The binder covers a patch of bacterial phosphoribosylpyrophosphate synthetase made of a short helix, neighbouring strands and the loops around them. The patch mixes nonpolar side chains with charged groups and exposed backbone, and the 89-residue minibinder meets it mainly with its second and third helices.

Target sequence: MILSQSNTLTEDIAAARVAGFTSDFMYRDGRLLCRTNDRWYQIKDLTLIEYCRHEGMNDPSDSSILFLIETNDSIKGCLTSAYGKDADTDLIDFVMSLEKKEK

Starting binder sequence: RRELRRALRELFIEVGKNKENEPLYWDHYQRFQRIMRRYLGPENNLEEEALSPEDRRIKREIRRAFIIFLFGDVRVEDALRELDRILNR

Backbone model:
Amino acid sequence: MILSQSNTLTEDIAAARVAGFTSDFMYRDGRLLCRTNDRWYQIKDLTLIEYCRHEGMNDPSDSSILFLIETNDSIKGCLTSAYGKDADTDLIDFVMSLEKKEK
Amino acid sequence: RRELRRALRELFIEVGKNKENEPLYWDHYQRFQRIMRRYLGPENNLEEEALSPEDRRIKREIRRAFIIFLFGDVRVEDALRELDRILNR
């Protein structure tokens, strides 16, 4: 496993980069944009590799989930979302609908 | 619907027993999606037309309530209260 609940978000982002997850994704309207190559991906193009939530230090609403995602053309990258009262529920539902890599 | 309420309440209770076990969050979400698909259908063009505006709103509100409960610090008692509020229309 690349990610750990014991790590900070910054530590896990660094670990993900070491593991090759160097691209940044952005969610929009049922699709994922890779900001590194400007390509759009749909659910069928994506695999969820790992995820981990990180609690905020001062306010639970500052908490986030880090998702590691790989595309069918071998792009590996990160996506984050809030998960408290400010949760991006469309984003989370989209990511939880991806095929997950078996351990 | 009474079957939807029962299925969701059972899931919420099971999640409450295992909150903080992050590896199970994927499995719990898959079960949630199966329940929602069975009773409210997936959101796509054909099945969106089958749902009334009210049922689409209920589906979105239930999804939000479950996500906040599953990933956040919401107590199971409060999550069940919110579920009941959404479904008692």

Every structure described here, and every gain, loss or lack of effect, is estimated by computation and has not been measured. Each step is made from the parent sequence, the best design so far, and compared with it. Swaps always refer to binder residues.

Step 1 pairs F71D with G72Y. Binder F71, on helix 3, rests against target I65, Y83, I92 and M96, and its backbone hydrogen-bonds to target R53. Binder G72, in the following loop, grazes target R53 and Y83. The result is a large predicted loss. No reliable bound arrangement emerges. Placing a carboxylate among nonpolar groups is probably costly, although either swap could be responsible.

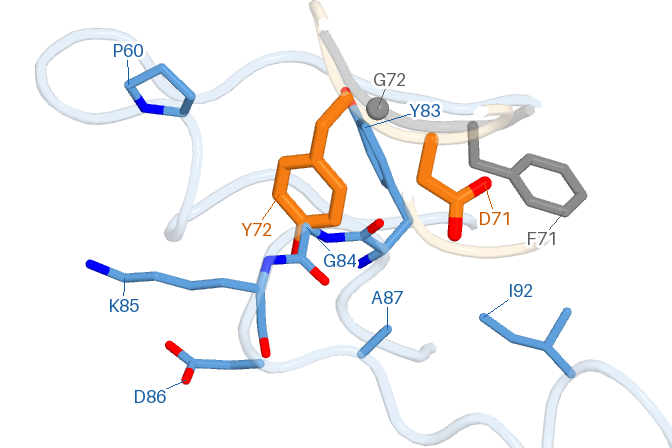
F71D and G72Y laid onto the parent's pose near target Y83, G84 and I92, with old side chains in gray, new ones in orange and target residues in blue. Only one of the repeated predictions is pictured each time, with dashes for its possible hydrogen bonds; some don't hold up in repeat predictions, and the text doesn't count them.

Step 2 combines Q30I and I68V. Binder Q30, on helix 2, hydrogen-bonds to the backbone of target M96, while binder I68, on helix 3, lies against target G84. The modelled interface deteriorates sharply. The new isoleucine finds no lasting partner, and the valine hardly reaches target G84. Binder E22 loses its backbone bond to target Y51, though binder R64 gains a bond to the backbone of target A87. The missing amide and the shortened side chain may both contribute.

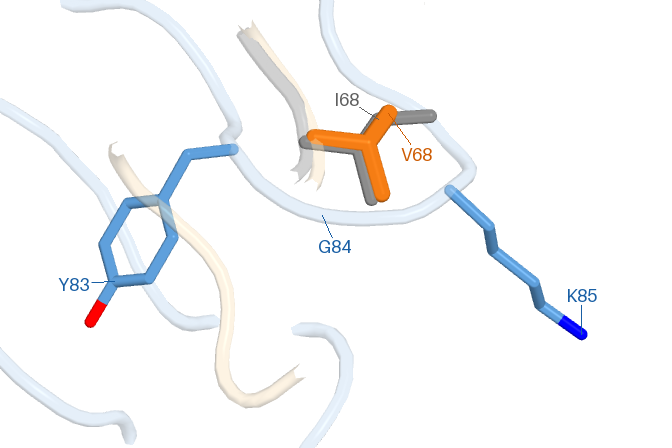
I68V beside target Y83, G84 and K85.

Step 3 is Y29F, on helix 2, where the tyrosine touches target D93 and M96 and hydrogen-bonds to that aspartate. This swap is expected to reduce affinity. The ring retains both neighbours, but the bond disappears, as does close contact between binder E22 and target Y51. Since only a hydroxyl is removed, its bond to the carboxylate appears useful.

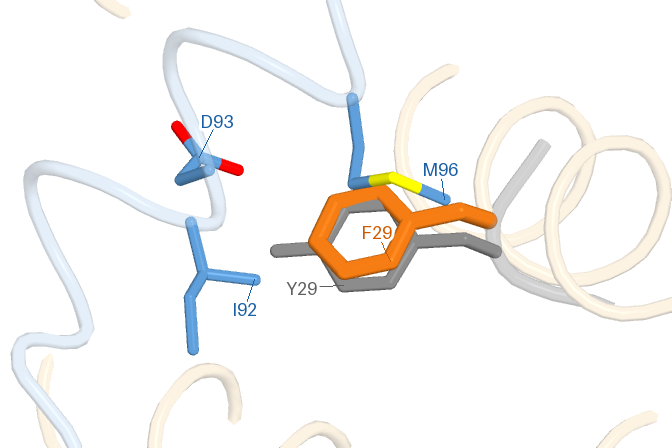
Y29F with target I92, D93 and M96.

In step 4, I67K accompanies F71S. Binder I67 leans on target T89 and I92, one helical turn from where binder F71 meets the target's nonpolar cluster. The pair is predicted to impair binding severely. The binder can no longer be placed with certainty, plausibly because a charge and a small polar group replace much of the greasy face of helix 3.

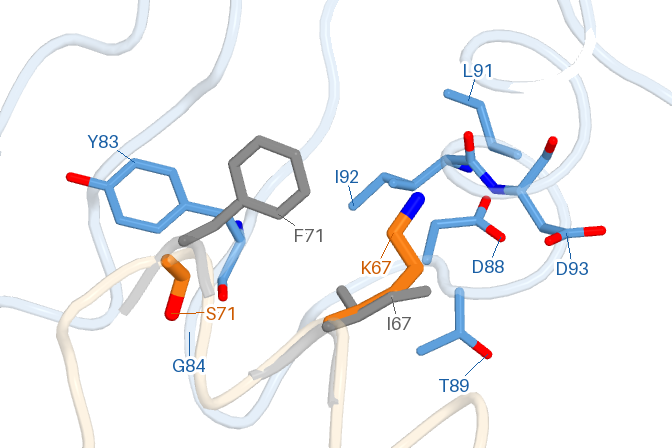
I67K and F71S overlaid on the parent's pose, near target Y83, T89 and I92.

Step 5 makes the single swap F71R, replacing the ring that contacts target I65, Y83, I92 and M96. A large predicted loss follows, and the binding mode is uncertain. Arginine is bulky too, so size alone seems insufficient; its charged tip is probably a poor match for these surroundings.

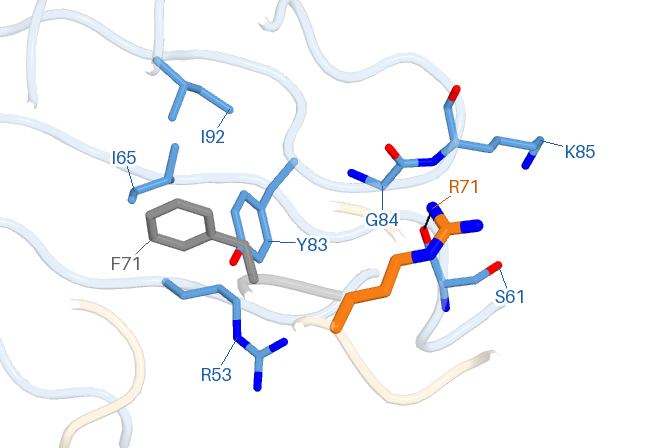
F71R among target R53, I65, Y83 and I92.

Step 6 introduces G72L at the loop glycine that skims target R53 and Y83. It is expected to hurt considerably. Leucine only brushes target R53, while binder E22 loses its close contact with target Y51 and its bond to the backbone of target R53. Glycine may permit a tight turn or close approach that a larger residue disturbs.

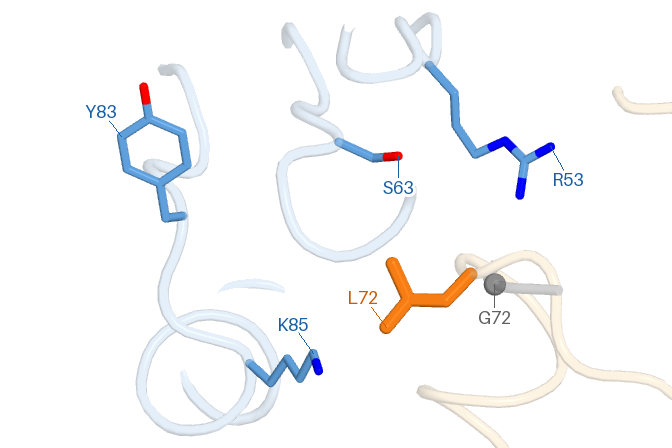
G72L near target R53, S63, Y83 and K85.

Step 7 joins Y29F to F71I, changing the tyrosine bonded to target D93 and the ring seated by target Y83 and I92. The swaps are expected to reduce affinity greatly. No dependable complex is obtained. Y29F alone costs less in step 3, which suggests that branched isoleucine adds a penalty despite being hydrophobic.

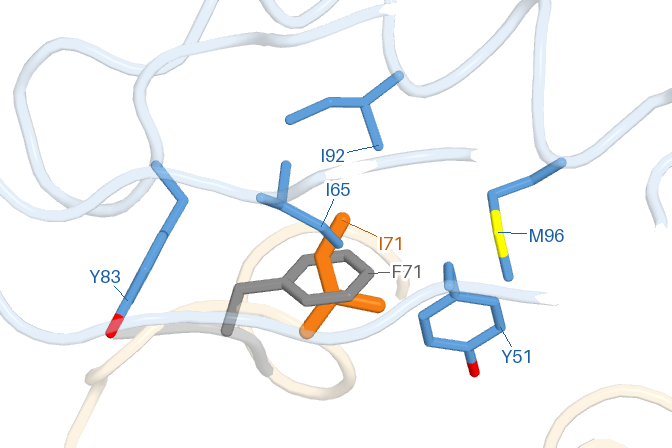
F71I with target Y51, I65, Y83, I92 and M96.

Step 8 tries Y29N at the tyrosine lying across target D93 and M96. Here the modelled interface deteriorates markedly. Asparagine retains only the methionine contact. Binder E22 also loses its bonds to target Q5 and the target R53 backbone, and binder Y25 comes away from target Y51. Comparison with the milder Y29F suggests that the ring matters as well as the hydroxyl.

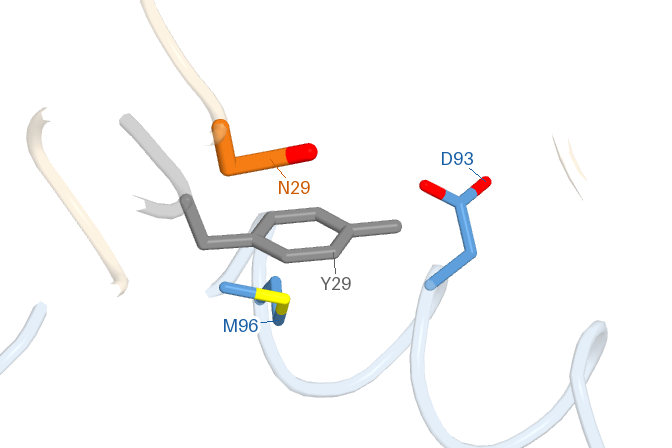
Y29N alongside target D93 and M96.

Step 9 is Q33H, further along helix 2, where glutamine hydrogen-bonds to target D93 and S97. The swap is predicted to improve binding and enters the parent sequence. Histidine keeps the bond to the aspartate and now rests against the serine, while binder P23 gains a backbone hydrogen bond to target Y51. A compact polar ring may suit this site by combining hydrogen bonding with a flat contact surface.

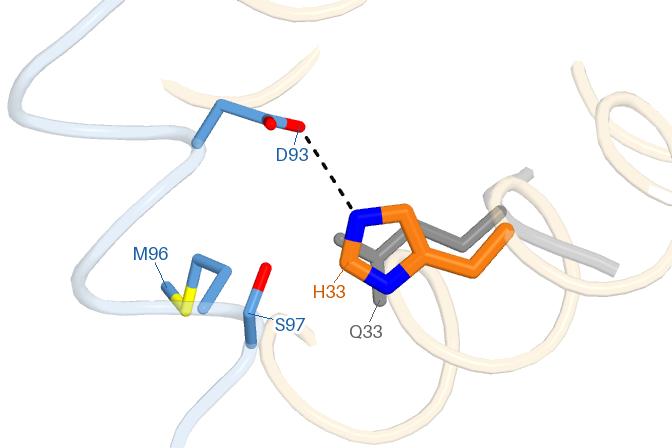
Q33H facing target D93, M96 and S97.

Step 10 places G72I in the loop, where glycine has only glancing contact with target R53 and Y83. The predicted loss is large. The model settles on no convincing placement. As with leucine, the likely trouble is crowding or backbone strain, since glycine can adopt angles that are difficult for other residues.

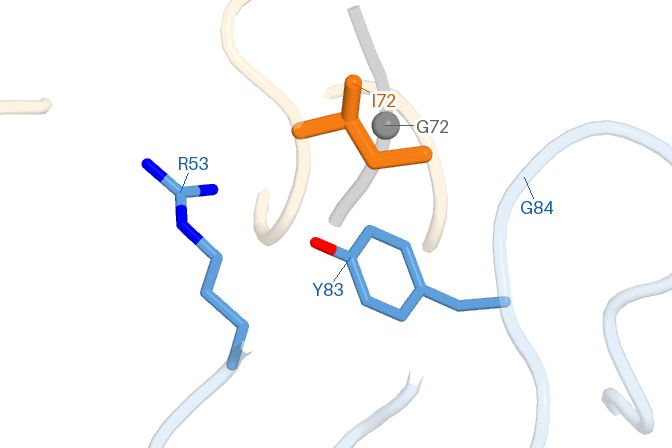
G72I next to target R53, Y83 and G84.

Step 11 couples E22W with I67V. Binder E22, on helix 2, lies along target Q5, Y51, C52 and R53, hydrogen-bonding to all but the cysteine and, in this parent, forming a salt bridge with the arginine. Binder I67 touches target T89 and I92. Together the swaps are expected to hurt.

Both new residues keep those neighbours, but tryptophan gives up the salt bridge and the bond to the target R53 backbone. Binder Y25 trades contact with target R53 for a bond to target Y83, binder F71 gains a backbone bond to target G84, and binder R64 lets go of target K85 and T89. Losing the charge pair is a plausible cause, though the valine's share is unknown.

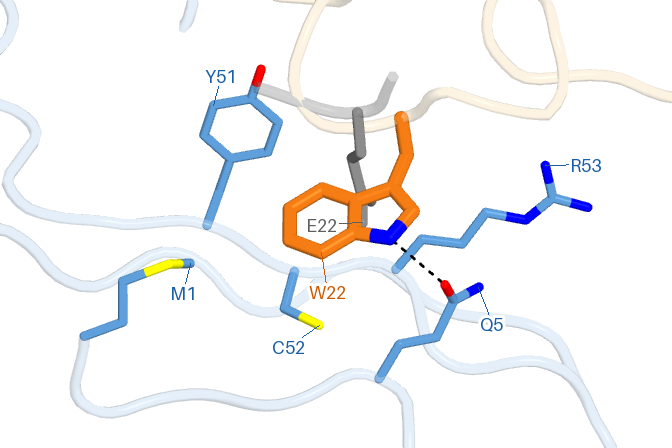
E22W against target Q5, Y51, C52 and R53.

Step 12 makes L24F and Q30N on helix 2. The leucine scarcely meets target Y51, and the glutamine bonds to the backbone of target M96. This combination is predicted to impair binding strongly. The bound geometry is too uncertain for contacts to explain why. Asparagine may fall short of the backbone, or phenylalanine may crowd its surroundings.

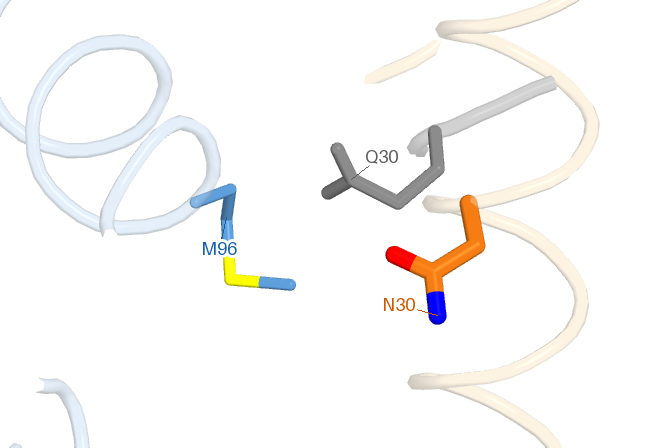
Q30N beside target M96.

Step 13 is R64Q, on helix 3, where arginine lies against target T89 and hydrogen-bonds to the backbone of target K85. The modelled interface deteriorates. Glutamine preserves the threonine contact without the bond, probably because it is too short to reach the target's loop.

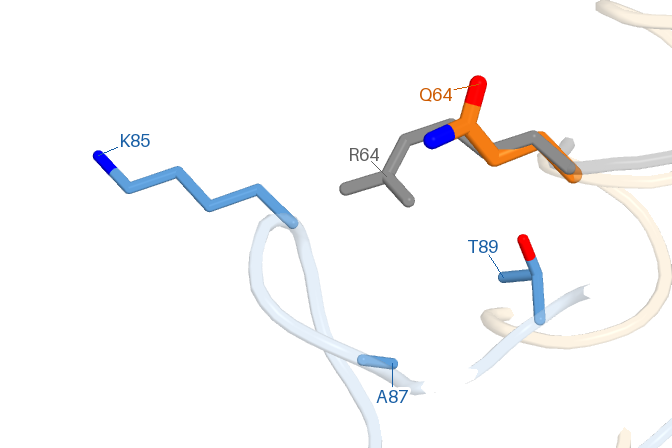
R64Q with target K85, A87 and T89.

Step 14 applies F71V to the ring that, in this parent, contacts target R53 as well as I65, Y83, I92 and M96. Valine is expected to reduce affinity steeply. No trustworthy docking results. With this swap isolated, it seems that a small hydrophobic group cannot stand in for a ring spanning the cluster.

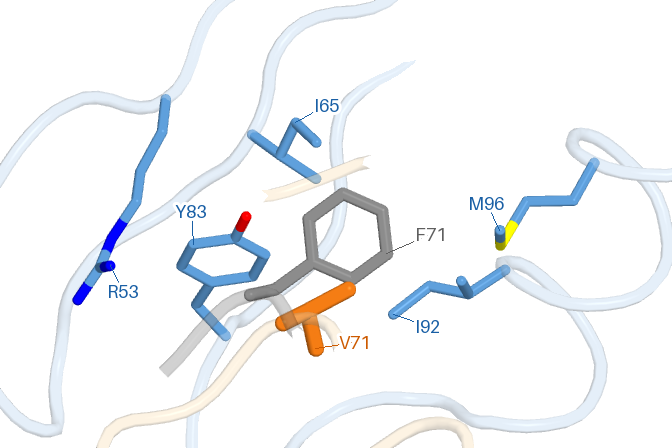
F71V amid target R53, I65, Y83, I92 and M96.

Step 15 makes N45K in a binder loop that has no persistent contact with the target. The predicted effect is essentially neutral, and the swap is not retained. Lysine also finds no partner, which probably explains why the added charge matters little.

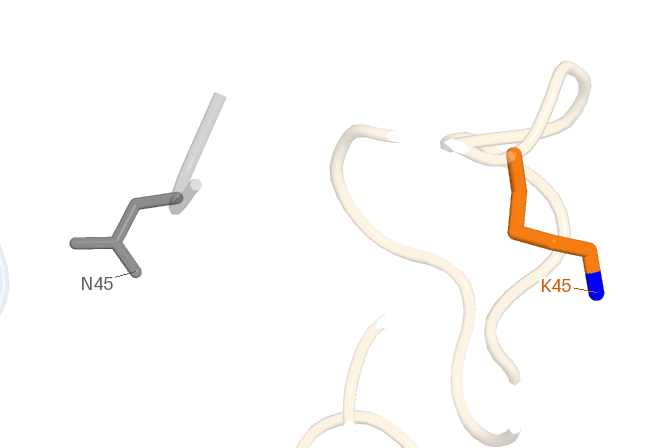
N45K, with the old binder laid onto the new pose and no target residue near enough to draw.

Step 16 is W26Y, on helix 2. The tryptophan sits against target Y51, M96 and K100, with its backbone bonded to the first of these. The outcome is a predicted gain, and W26Y joins Q33H in the parent sequence. Tyrosine preserves those contacts, reaches target L48 and hydrogen-bonds to the backbone of target L98 and K100. The smaller ring seems to cover the site while bringing a hydroxyl to backbone groups that the indole does not engage.

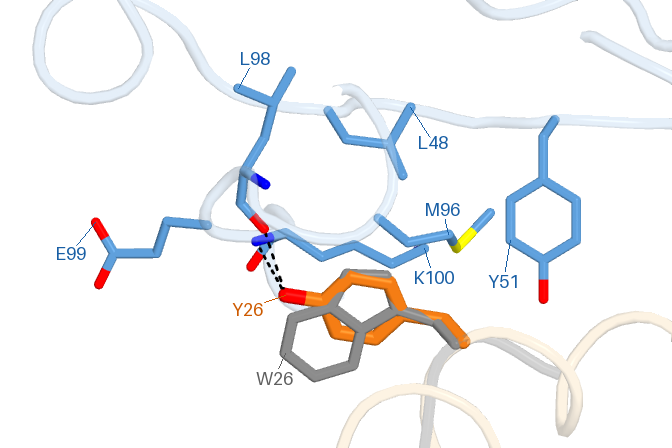
W26Y surrounded by target L48, Y51, M96, L98 and K100.

Step 17 combines Q30D and F71V, replacing the amide bonded to the target M96 backbone and the ring in the nonpolar cluster. They are expected to hurt badly. The binder's position is unresolved. F71V alone already brings a large loss, so little can be inferred about aspartate, although its carboxylate cannot donate a hydrogen bond as glutamine does.

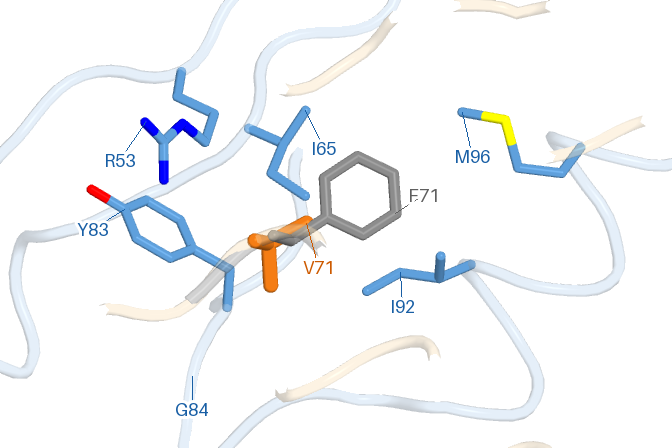
F71V superimposed on the parent's pose, with target R53, I65, Y83, I92 and M96.

Step 18 tries I67H at the isoleucine nestled against target T89 and I92. The modelled interface deteriorates substantially. Histidine touches the same residues, but binder Y29 loses both its bond and its contact with target D93 and meets target I92 instead. Binder Y25 also parts from target R53. The wider, more polar ring probably disturbs how the neighbouring helix sits.

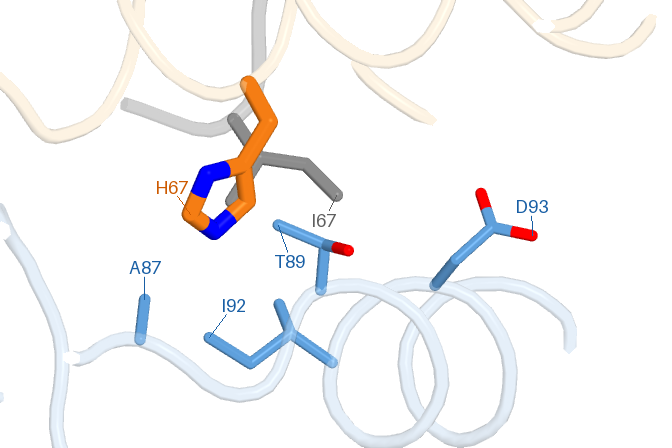
I67H near target A87, T89, I92 and D93.

Step 19 pairs H33R with K59Y. Binder H33 bonds to target D93 and touches target S97, while binder K59, on helix 3, has no regular partner. The pair is expected to enhance affinity, and both swaps are kept. Arginine stays against target S97 without the aspartate bond, tyrosine just skims target D93, and binder R60 gains a salt bridge with target D90. Rearranging positive charge near the target's acidic helix may be the benefit, but neither swap can be credited alone.

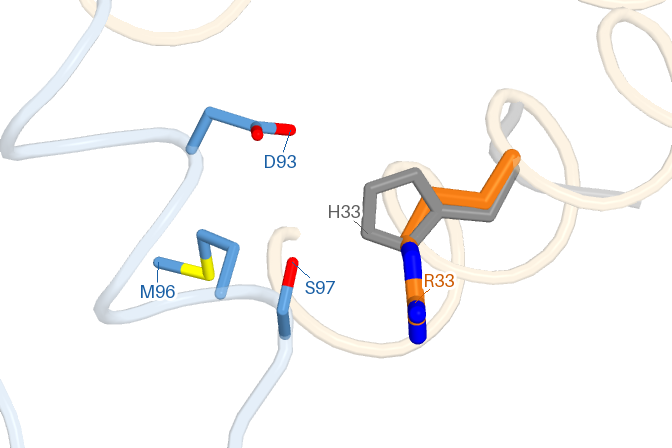
H33R opposite target D93, M96 and S97.

The best design overall comes from step 19. It differs from the start by W26Y, Q33R (by way of histidine) and K59Y, which amount to a large predicted gain with a confidently modelled interface.

Final binder sequence: RRELRRALRELFIEVGKNKENEPLYYDHYQRFRRIMRRYLGPENNLEEEALSPEDRRIYREIRRAFIIFLFGDVRVEDALRELDRILNR

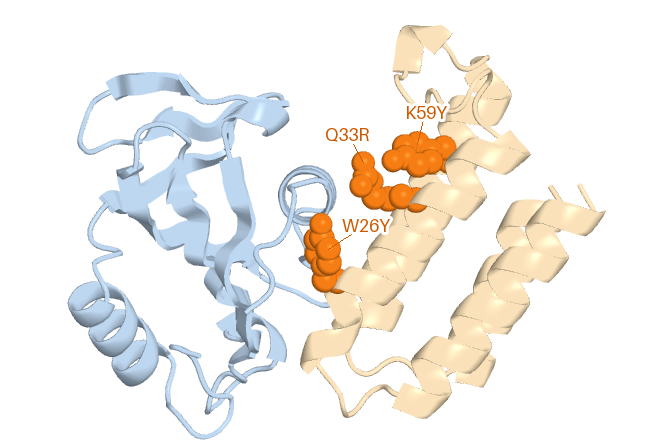
The whole final complex, with the target in pale blue, the binder in pale orange and side chains that differ from the start as orange spheres.

Against this target, the predictions favor a nonpolar centre on binder helix 3: phenylalanine at 71 across target I65, Y83, I92 and M96, and isoleucine at 67 against target T89 and I92. Glycine is preferred at 72, despite making little contact. On helix 2 they favor rings that also hydrogen-bond, with tyrosine at 26 reaching the backbone of target L98 and K100, and tyrosine at 29 reaching target D93.

Around that centre, the models favor complementary charges. Binder E22 pairs with target R53, binder R60 with target D90, and binder R63 with target D90 and D93. Arginine at 33 is favored in company with tyrosine at 59. Arginine outranks glutamine at 64, although its bond to target K85 is absent from the final model. Binder E22, Q30 and I68 look worth keeping, but the evidence for them comes only from paired swaps.

The predictions argue against shrinking or charging position 71, adding bulk at 72, putting a polar ring at 67, and removing the hydroxyl or ring at 29.